# Reshaping a minibinder around a tryptophan

One tryptophan sat in a target helix, just after a run of glutamates and glutamines and near a pair of phenylalanines. This was the site under study, on a bacterial protein (possibly one domain of it) annotated as "signal peptide prediction".

Target: MKPVTVFRYLWALPNSSIGLLLLVPAVLSDGRIRLVDGVLEISGKAAAWVLERIPFVGPADALTLGHVVLGRSEEILQQWRSHEQVHVRQYERWGPFFIPAYAFSSLYARMKGRDGYFGNRFETEAFMSEKDIIT

Starting binder, 82 residues: SQMIMMLKMMIKQLKKQMRKVNKKMRKVMKKMKKPYKDIDSPKNQQKLEKLMRKYMMLAKQHVALRIMLKKAQKMLQKALSQ

The two are predicted to dock like this:
């Protein structure tokens, strides 16, 4: 394993640990778990329950926490995989500072009269960096 | 049987519609490239937000079609096993 890859995992680990705490409820509720390009994708009833109750953000179809991605279903995870993988890279770049940086980007957008999600530069990067979906 | 034939036709149509939605999504992504180059402009930010909302709507349509396709494929598999 390359030293850079180990550092990226360690740098994102605080946020990944939050995502991994959600693994236990997912396993206990017969959730689906998949490893895709070094990212743990979790779906099922427990993941959906969390996605309805995200603090400060509100309901979402998918959520990235470090190297863990929650989705309402496998189909949603497949649809947004490229988008959420960009967020994983953002977590690897920013480490424990990503969530505060994301929050400030959303706040900045709202102060400018824009939507907190669609005006967030981290979300714009994710949309612009998406690869085509193969069907 | 007629049921198997109908399911095969339904699956073919769902795949066709998914390809059409995917083409529309690619077109929206191409339209976002120009305003993204000058993202500090308020007009470009507003244009990007509109295009991102359209992309998300198309992505939801694509997911809905994928779910319908999965269900139709399961029904076909069951029908073929009987």
């Amino acid at each position: 394993m390359k030293p850079v890859t180990v550092f990226r995992y360690l740098w994102a680990l605080p946020n990944s640990s939050i995502g991994l705490l959600l693994l236990v409820p997912a396993v206990l509720s017969d959730g689906r778990i998949r490893l895709v390009d070094g990212v743990l994708e979790i779906s099922g009833k427990a993941a959906a329950w969390v996605l309805e109750r995200i603090p400060f953000v509100g309901p979402a179809d998918a959520l990235t926490l470090g190297h863990v991605v929650l989705g309402r279903s496998e189909e949603i995870l497949q649809q947004w995989r490229s988008h959420e993988q960009v967020h994983v890279r953002q977590y690897e770049r920013w480490g424990p500072f990503f969530i505060p940086a994301y929050a400030f980007s959303s706040l900045y957008a709202r102060m400018k009269g824009r939507d907190g999600y669609f005006g967030n530069r981290f979300e714009t990067e994710a949309f612009m960096s998406e690869k085509d979906i193969i069907t | 049987s007629q049921m198997i034939m109908m399911l095969k036709m339904m699956i073919k149509q769902l795949k066709k519609q998914m390809r059409k939605v995917n083409k529309k999504m690619r077109k929206v992504m191409k339209k976002m490239k120009k305003p993204y180059k000058d993202i500090d402009s308020p007009k470009n930010q507003q244009k990007l937000e509109k295009l991102m909302r359209k992309y998300m709507m198309l992505a939801k349509q694509h997911v809905a079609l994928r779910i319908m396709l999965k269900k139709a494929q399961k029904m076909l598999q069951k029908a073929l096993s009987q």

All structures and outcomes here were computed, so they are plausible predictions that no experiment has checked.

The binder's second helix ran from the target's F118 and F127, past that tryptophan, W80, to Q79 and E75. Each design was built on the best so far, the incumbent, and compared with it.

## R to L at position 66

The binder's R66 lay against the target's E75 and Q78. With leucine there, the modelled interaction was essentially unchanged. L66 touched the same residues, suggesting that the positive charge was dispensable.

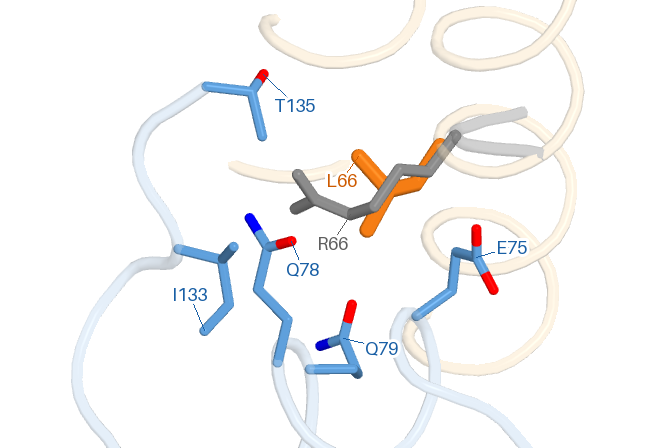
R to L at position 66 near target E75, Q78 and Q79, with the old side chain gray, the new one orange and target residues blue. In every panel, a dashed line is a polar contact in that particular model; the discussion ignores those that don't recur across predictions.

## R to Y at position 26, R to W at position 53

In the binder, R26 grazed target D132, while R53 formed a salt bridge with D115 and leaned on F118. Predicted binding held level. Y26 found no lasting partner, and W53 kept only F118. A new bridge from binder K60 to target D61 may have offset the lost one.

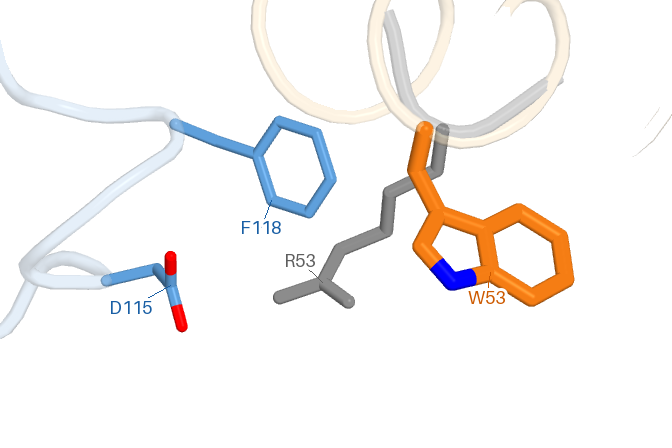
R to W at position 53, with target D115 and F118.

## R to K at position 53

This replacement addressed the arginine between target D115 and F118 on its own. The design was neither a better nor a poorer predicted binder. K53 kept F118 but not the salt bridge, so that bridge apparently contributed little.

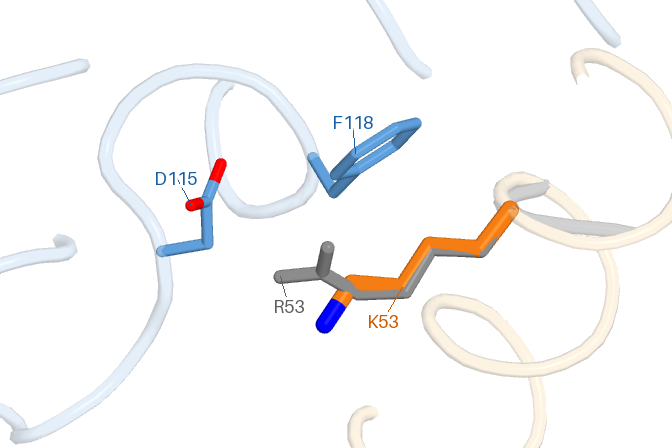
R to K at position 53, beside target D115 and F118.

## P to A at position 35, V to L at position 63

The binder's loop residue P35 had no stable contact, and V63 touched target Q79. The pair brought no predicted gain. A35 stayed free, and L63 reached E75 and I76 instead. The binder's first helix picked up contacts while its loop let go of target R121, perhaps an even trade.

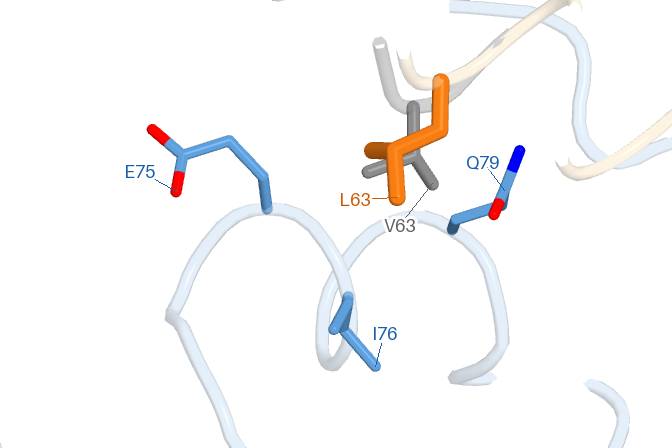
V to L at position 63, with target E75, I76 and Q79.

## Y to W at position 36, R to Y at position 66

Binder Y36 rested on target T124 and M128, and R66 on E75 and Q78. Together these replacements were predicted to diminish binding sharply. W36 kept its partners, Y66 traded Q78 for I134, and binder H62 shifted toward the I134 backbone. The bulkier rings may have disturbed the fit, but neither could be blamed alone.

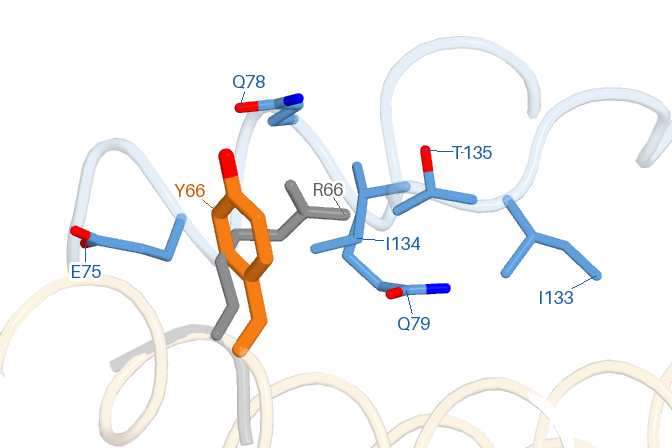
R to Y at position 66, with target E75, Q78, Q79 and I134.

## S to D at position 41, I to V at position 67

Binder S41 made no regular contact, whereas I67 touched target E75. The modelled interaction stayed about as strong. D41 remained unengaged, and the shorter V67 still reached E75.

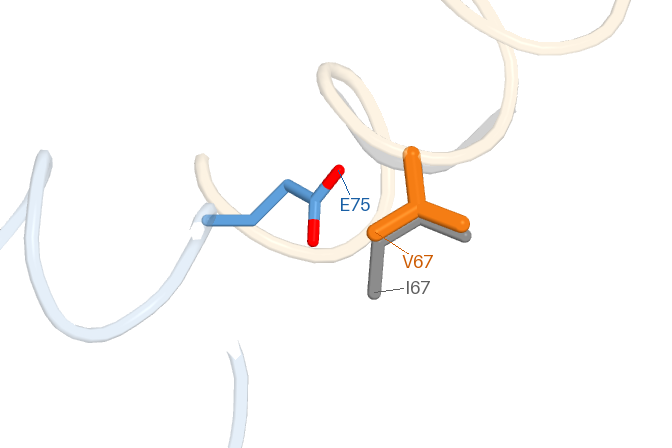
I to V at position 67, next to target E75.

## R to Y at position 66, I to L at position 67

Both original binder residues touched target E75, and R66 also met Q78. Predicted binding hardly moved. Y66 and L67 each touched E75, although the bridge to it from binder K70 disappeared. Tyrosine could therefore be tolerated at 66, which suggested that the earlier loss involved W36, alone or in combination.

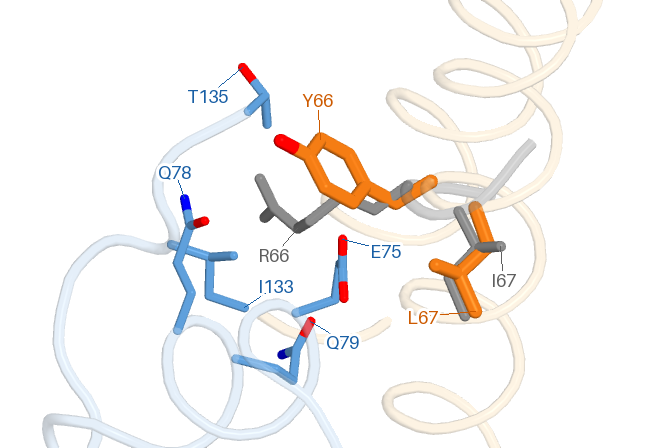
R to Y at position 66 and I to L at position 67, with target E75, Q78 and Q79.

## E to L at position 49, R to D at position 66

Binder E49 lay along target R114, F118 and G119, and R66 along E75 and Q78. A large predicted loss followed, and the binder adopted a different pose. L49 retained only F118, while D66 had no steady partner. An aspartate near the acidic E75 could have been repelled, though losing E49 may also have mattered.

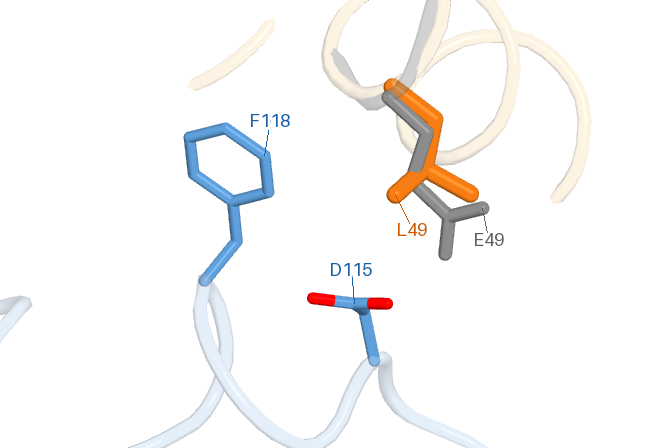
E to L at position 49, with target D115 and F118 and the old binder laid onto the new pose.

## R to A at position 26

The binder's R26 only brushed target D132. Trimming it left predicted binding where it was. A26 had no persistent contact, as might be expected at a peripheral position.

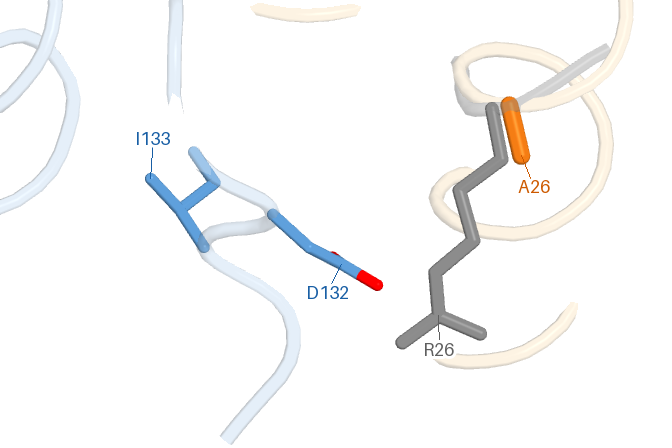
R to A at position 26, near target D132 and I133.

## E to R at position 49, M to S at position 52

Binder E49 touched target R114, F118 and G119, while M52 nestled among F118, E123, T124 and F127. This design was a far poorer predicted binder, and it could not be placed reliably on the target. Serine would remove hydrophobic cover from the phenylalanines, and arginine would bring like charge near R114. Either could have been responsible.

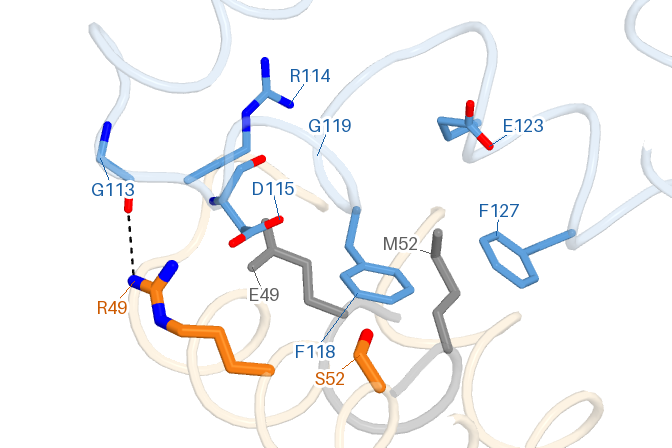
M to S at position 52 and E to R at position 49, with target R114, F118, E123 and F127.

## Y to N at position 55, H to M at position 62

Binder Y55 touched target W80 and F127 and hydrogen-bonded to E130, while H62 hydrogen-bonded to Q79. The modelled interaction got stronger, and this design became the incumbent.

N55 touched only F127, and M62 lay against Q79 without a hydrogen bond. The binder's first helix also resettled: M32 moved from target M128 to F127, and K33 bonded to the E130 backbone. Removing the tyrosine ring may have allowed that adjustment, but the credit belonged to the pair.

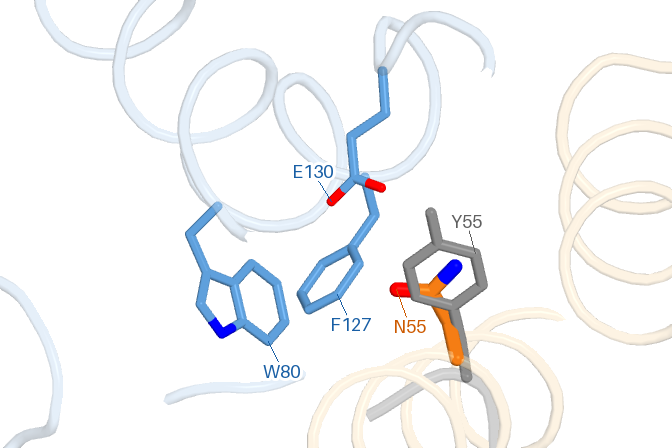
Y to N at position 55, with target W80, F127 and E130.

## V to W at position 63

In the new incumbent, V63 fitted against target E75, I76 and Q79. Tryptophan produced a large predicted loss. W63 kept E75 and I76, but binder R66 and I67 came away from E75, as though the ring had propped the helix off the surface.

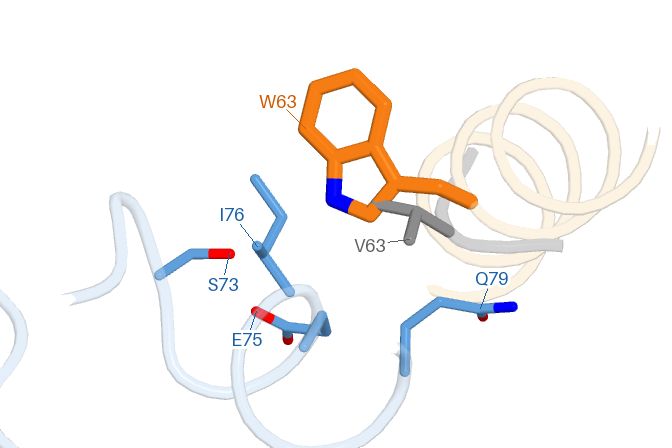
V to W at position 63, with target E75, I76 and Q79.

## R to H at position 26

Binder R26 now rested against target D132. Histidine made no appreciable difference to predicted binding. H26 kept the contact and added a hydrogen bond, which seemed to count for little at the edge of the site.

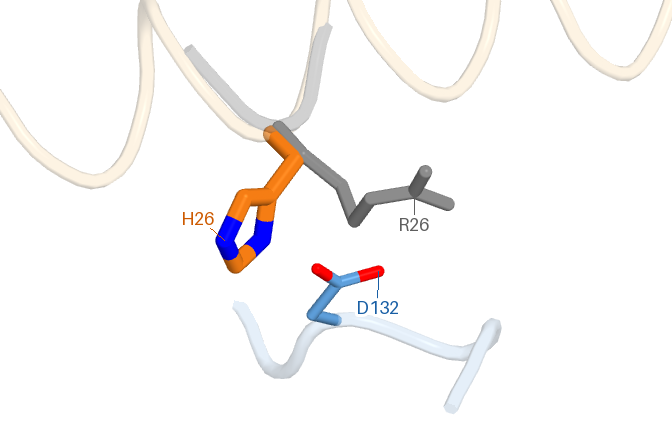
R to H at position 26, beside target D132.

## A to L at position 59

The binder's small A59 faced target Q79 and W80. The leucine design was a poorer predicted binder. L59 touched the same residues, so the contacts did not explain the loss. Its branched, nonpolar side chain may have suited this partly polar spot badly.

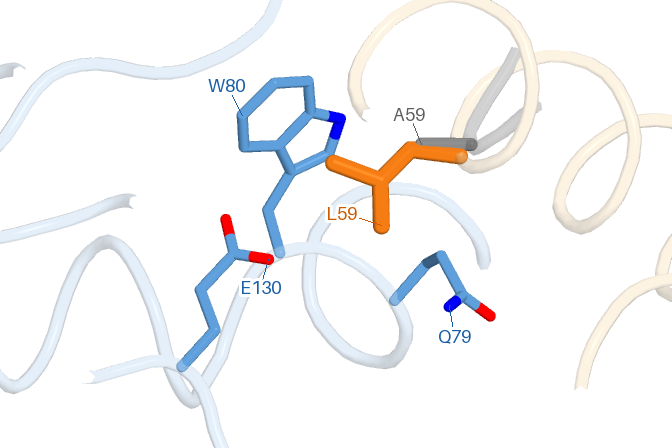
A to L at position 59, with target Q79, W80 and E130.

## V to I at position 63

Binder V63 met target E75, I76 and Q79. With isoleucine, the modelled interaction was comparable. I63 kept I76 and Q79, while binder M56 slipped off W80. Like leucine earlier, it was apparently small enough to fit.

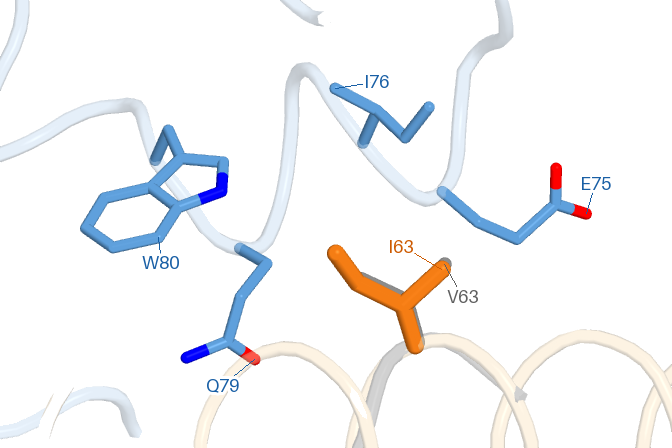
V to I at position 63, with target E75, I76, Q79 and W80.

## K to R at position 70

Binder K70 formed salt bridges with target E74 and E75. The replacement was neutral for predicted binding. R70 bridged only to E75, so the link to E74 seemed expendable.

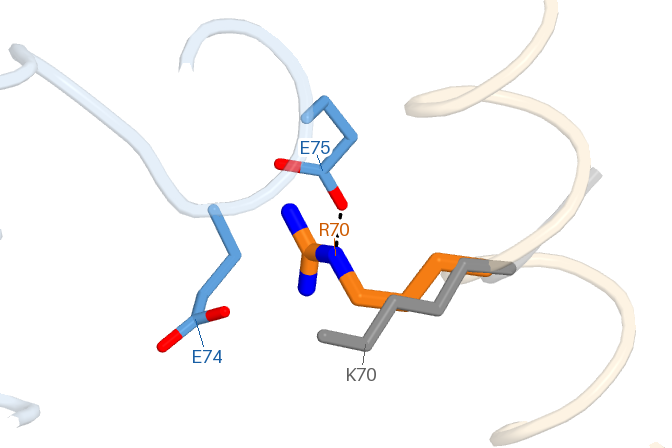
K to R at position 70, with target E74 and E75.

## A to K at position 59

The incumbent still had A59 against target Q79 and W80. Lysine was predicted to boost binding, and this design took over as incumbent. K59 kept both contacts and added a salt bridge to target E130. Its slender chain could plausibly lie along the tryptophan while delivering a charge to the glutamate, something leucine could not do.

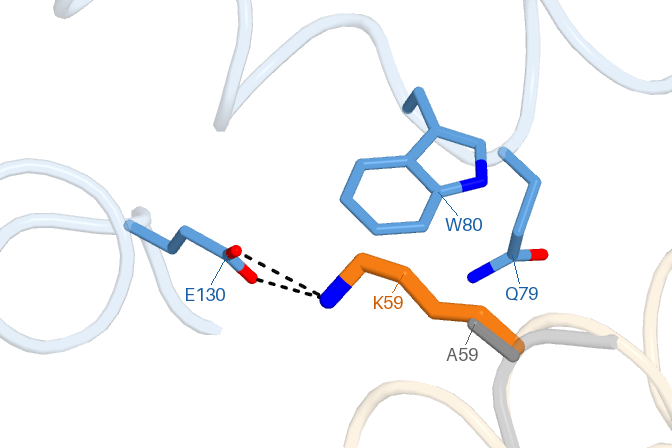
A to K at position 59, with target Q79, W80 and E130.

## R to L at position 66, K to N at position 70

Binder R66 touched target E75 and hydrogen-bonded to Q78 and Q79, while K70 bridged to E74 and E75. Replacing both brought neither a predicted gain nor a loss. L66 touched E75, and N70 hydrogen-bonded to it. These probably exposed polar interactions seemed to add little, perhaps because water competes for them.

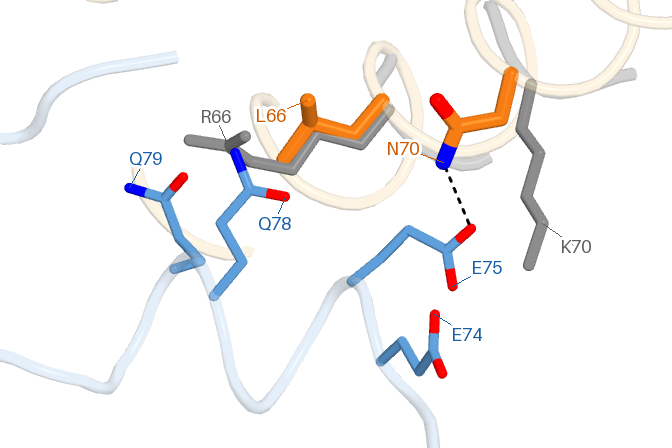
R to L at position 66 and K to N at position 70, with target E74, E75, Q78 and Q79.

## I to V at position 67

Binder I67 lay against target E75. Shortening it left the modelled interaction much the same. V67 kept the contact, so the extra carbon appeared unnecessary.

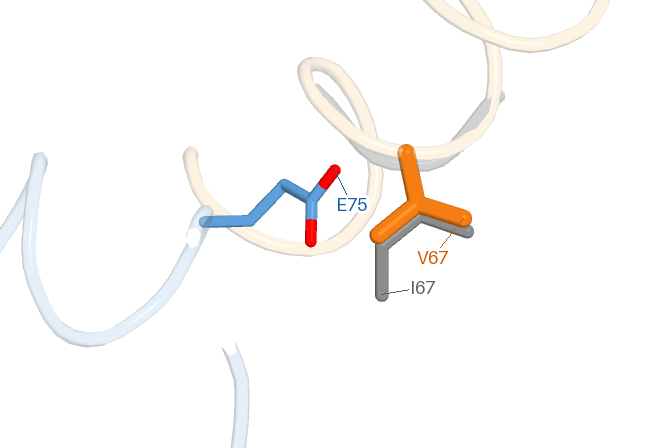
I to V at position 67, with target E75.

## The resulting binder

The best design carried Y to N at position 55, H to M at position 62 and A to K at position 59. It was a better predicted binder than the start, with a confidently modelled interface.

Final binder: SQMIMMLKMMIKQLKKQMRKVNKKMRKVMKKMKKPYKDIDSPKNQQKLEKLMRKNMMLKKQMVALRIMLKKAQKMLQKALSQ

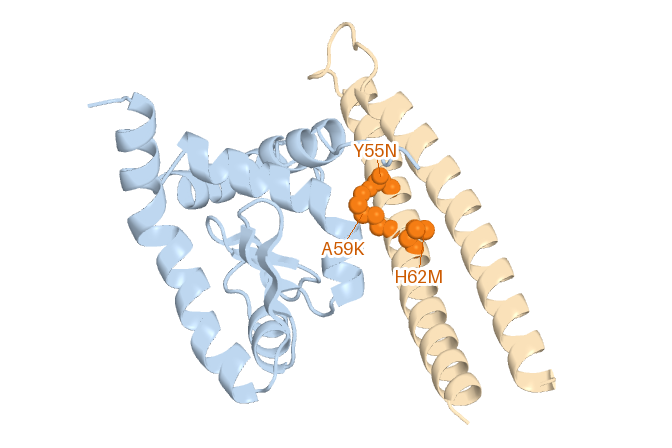
The final complex, with the target pale blue, the binder pale orange and the side chains that differ from the start as orange spheres.

## What this target wants

The predictions favored a helix that covered the target's aromatic residues, with binder M52 against F118 and F127, and M56 against W80, Y117 and F118. M56 was never replaced, so its role was inferred from contacts. Binder E49 and M52 looked worth keeping, although they were changed only in paired replacements.

The clearest single preference was for lysine at binder position 59, long enough to touch target W80 and charged to meet E130. It was tested alongside N55 and M62, which were favored as a pair. Position 63 suited a modest aliphatic side chain, while 26, 53, 67 and 70 tolerated every replacement tried, and 66 accepted leucine.

The predictions argued against leucine at 59 and tryptophan at 63. They also disfavored three combinations: W36 with Y66, L49 with D66, and R49 with S52. Overall, they favored keeping the aromatic patch covered, leaving the helix uncrowded and placing a positive charge within reach of the target's E130.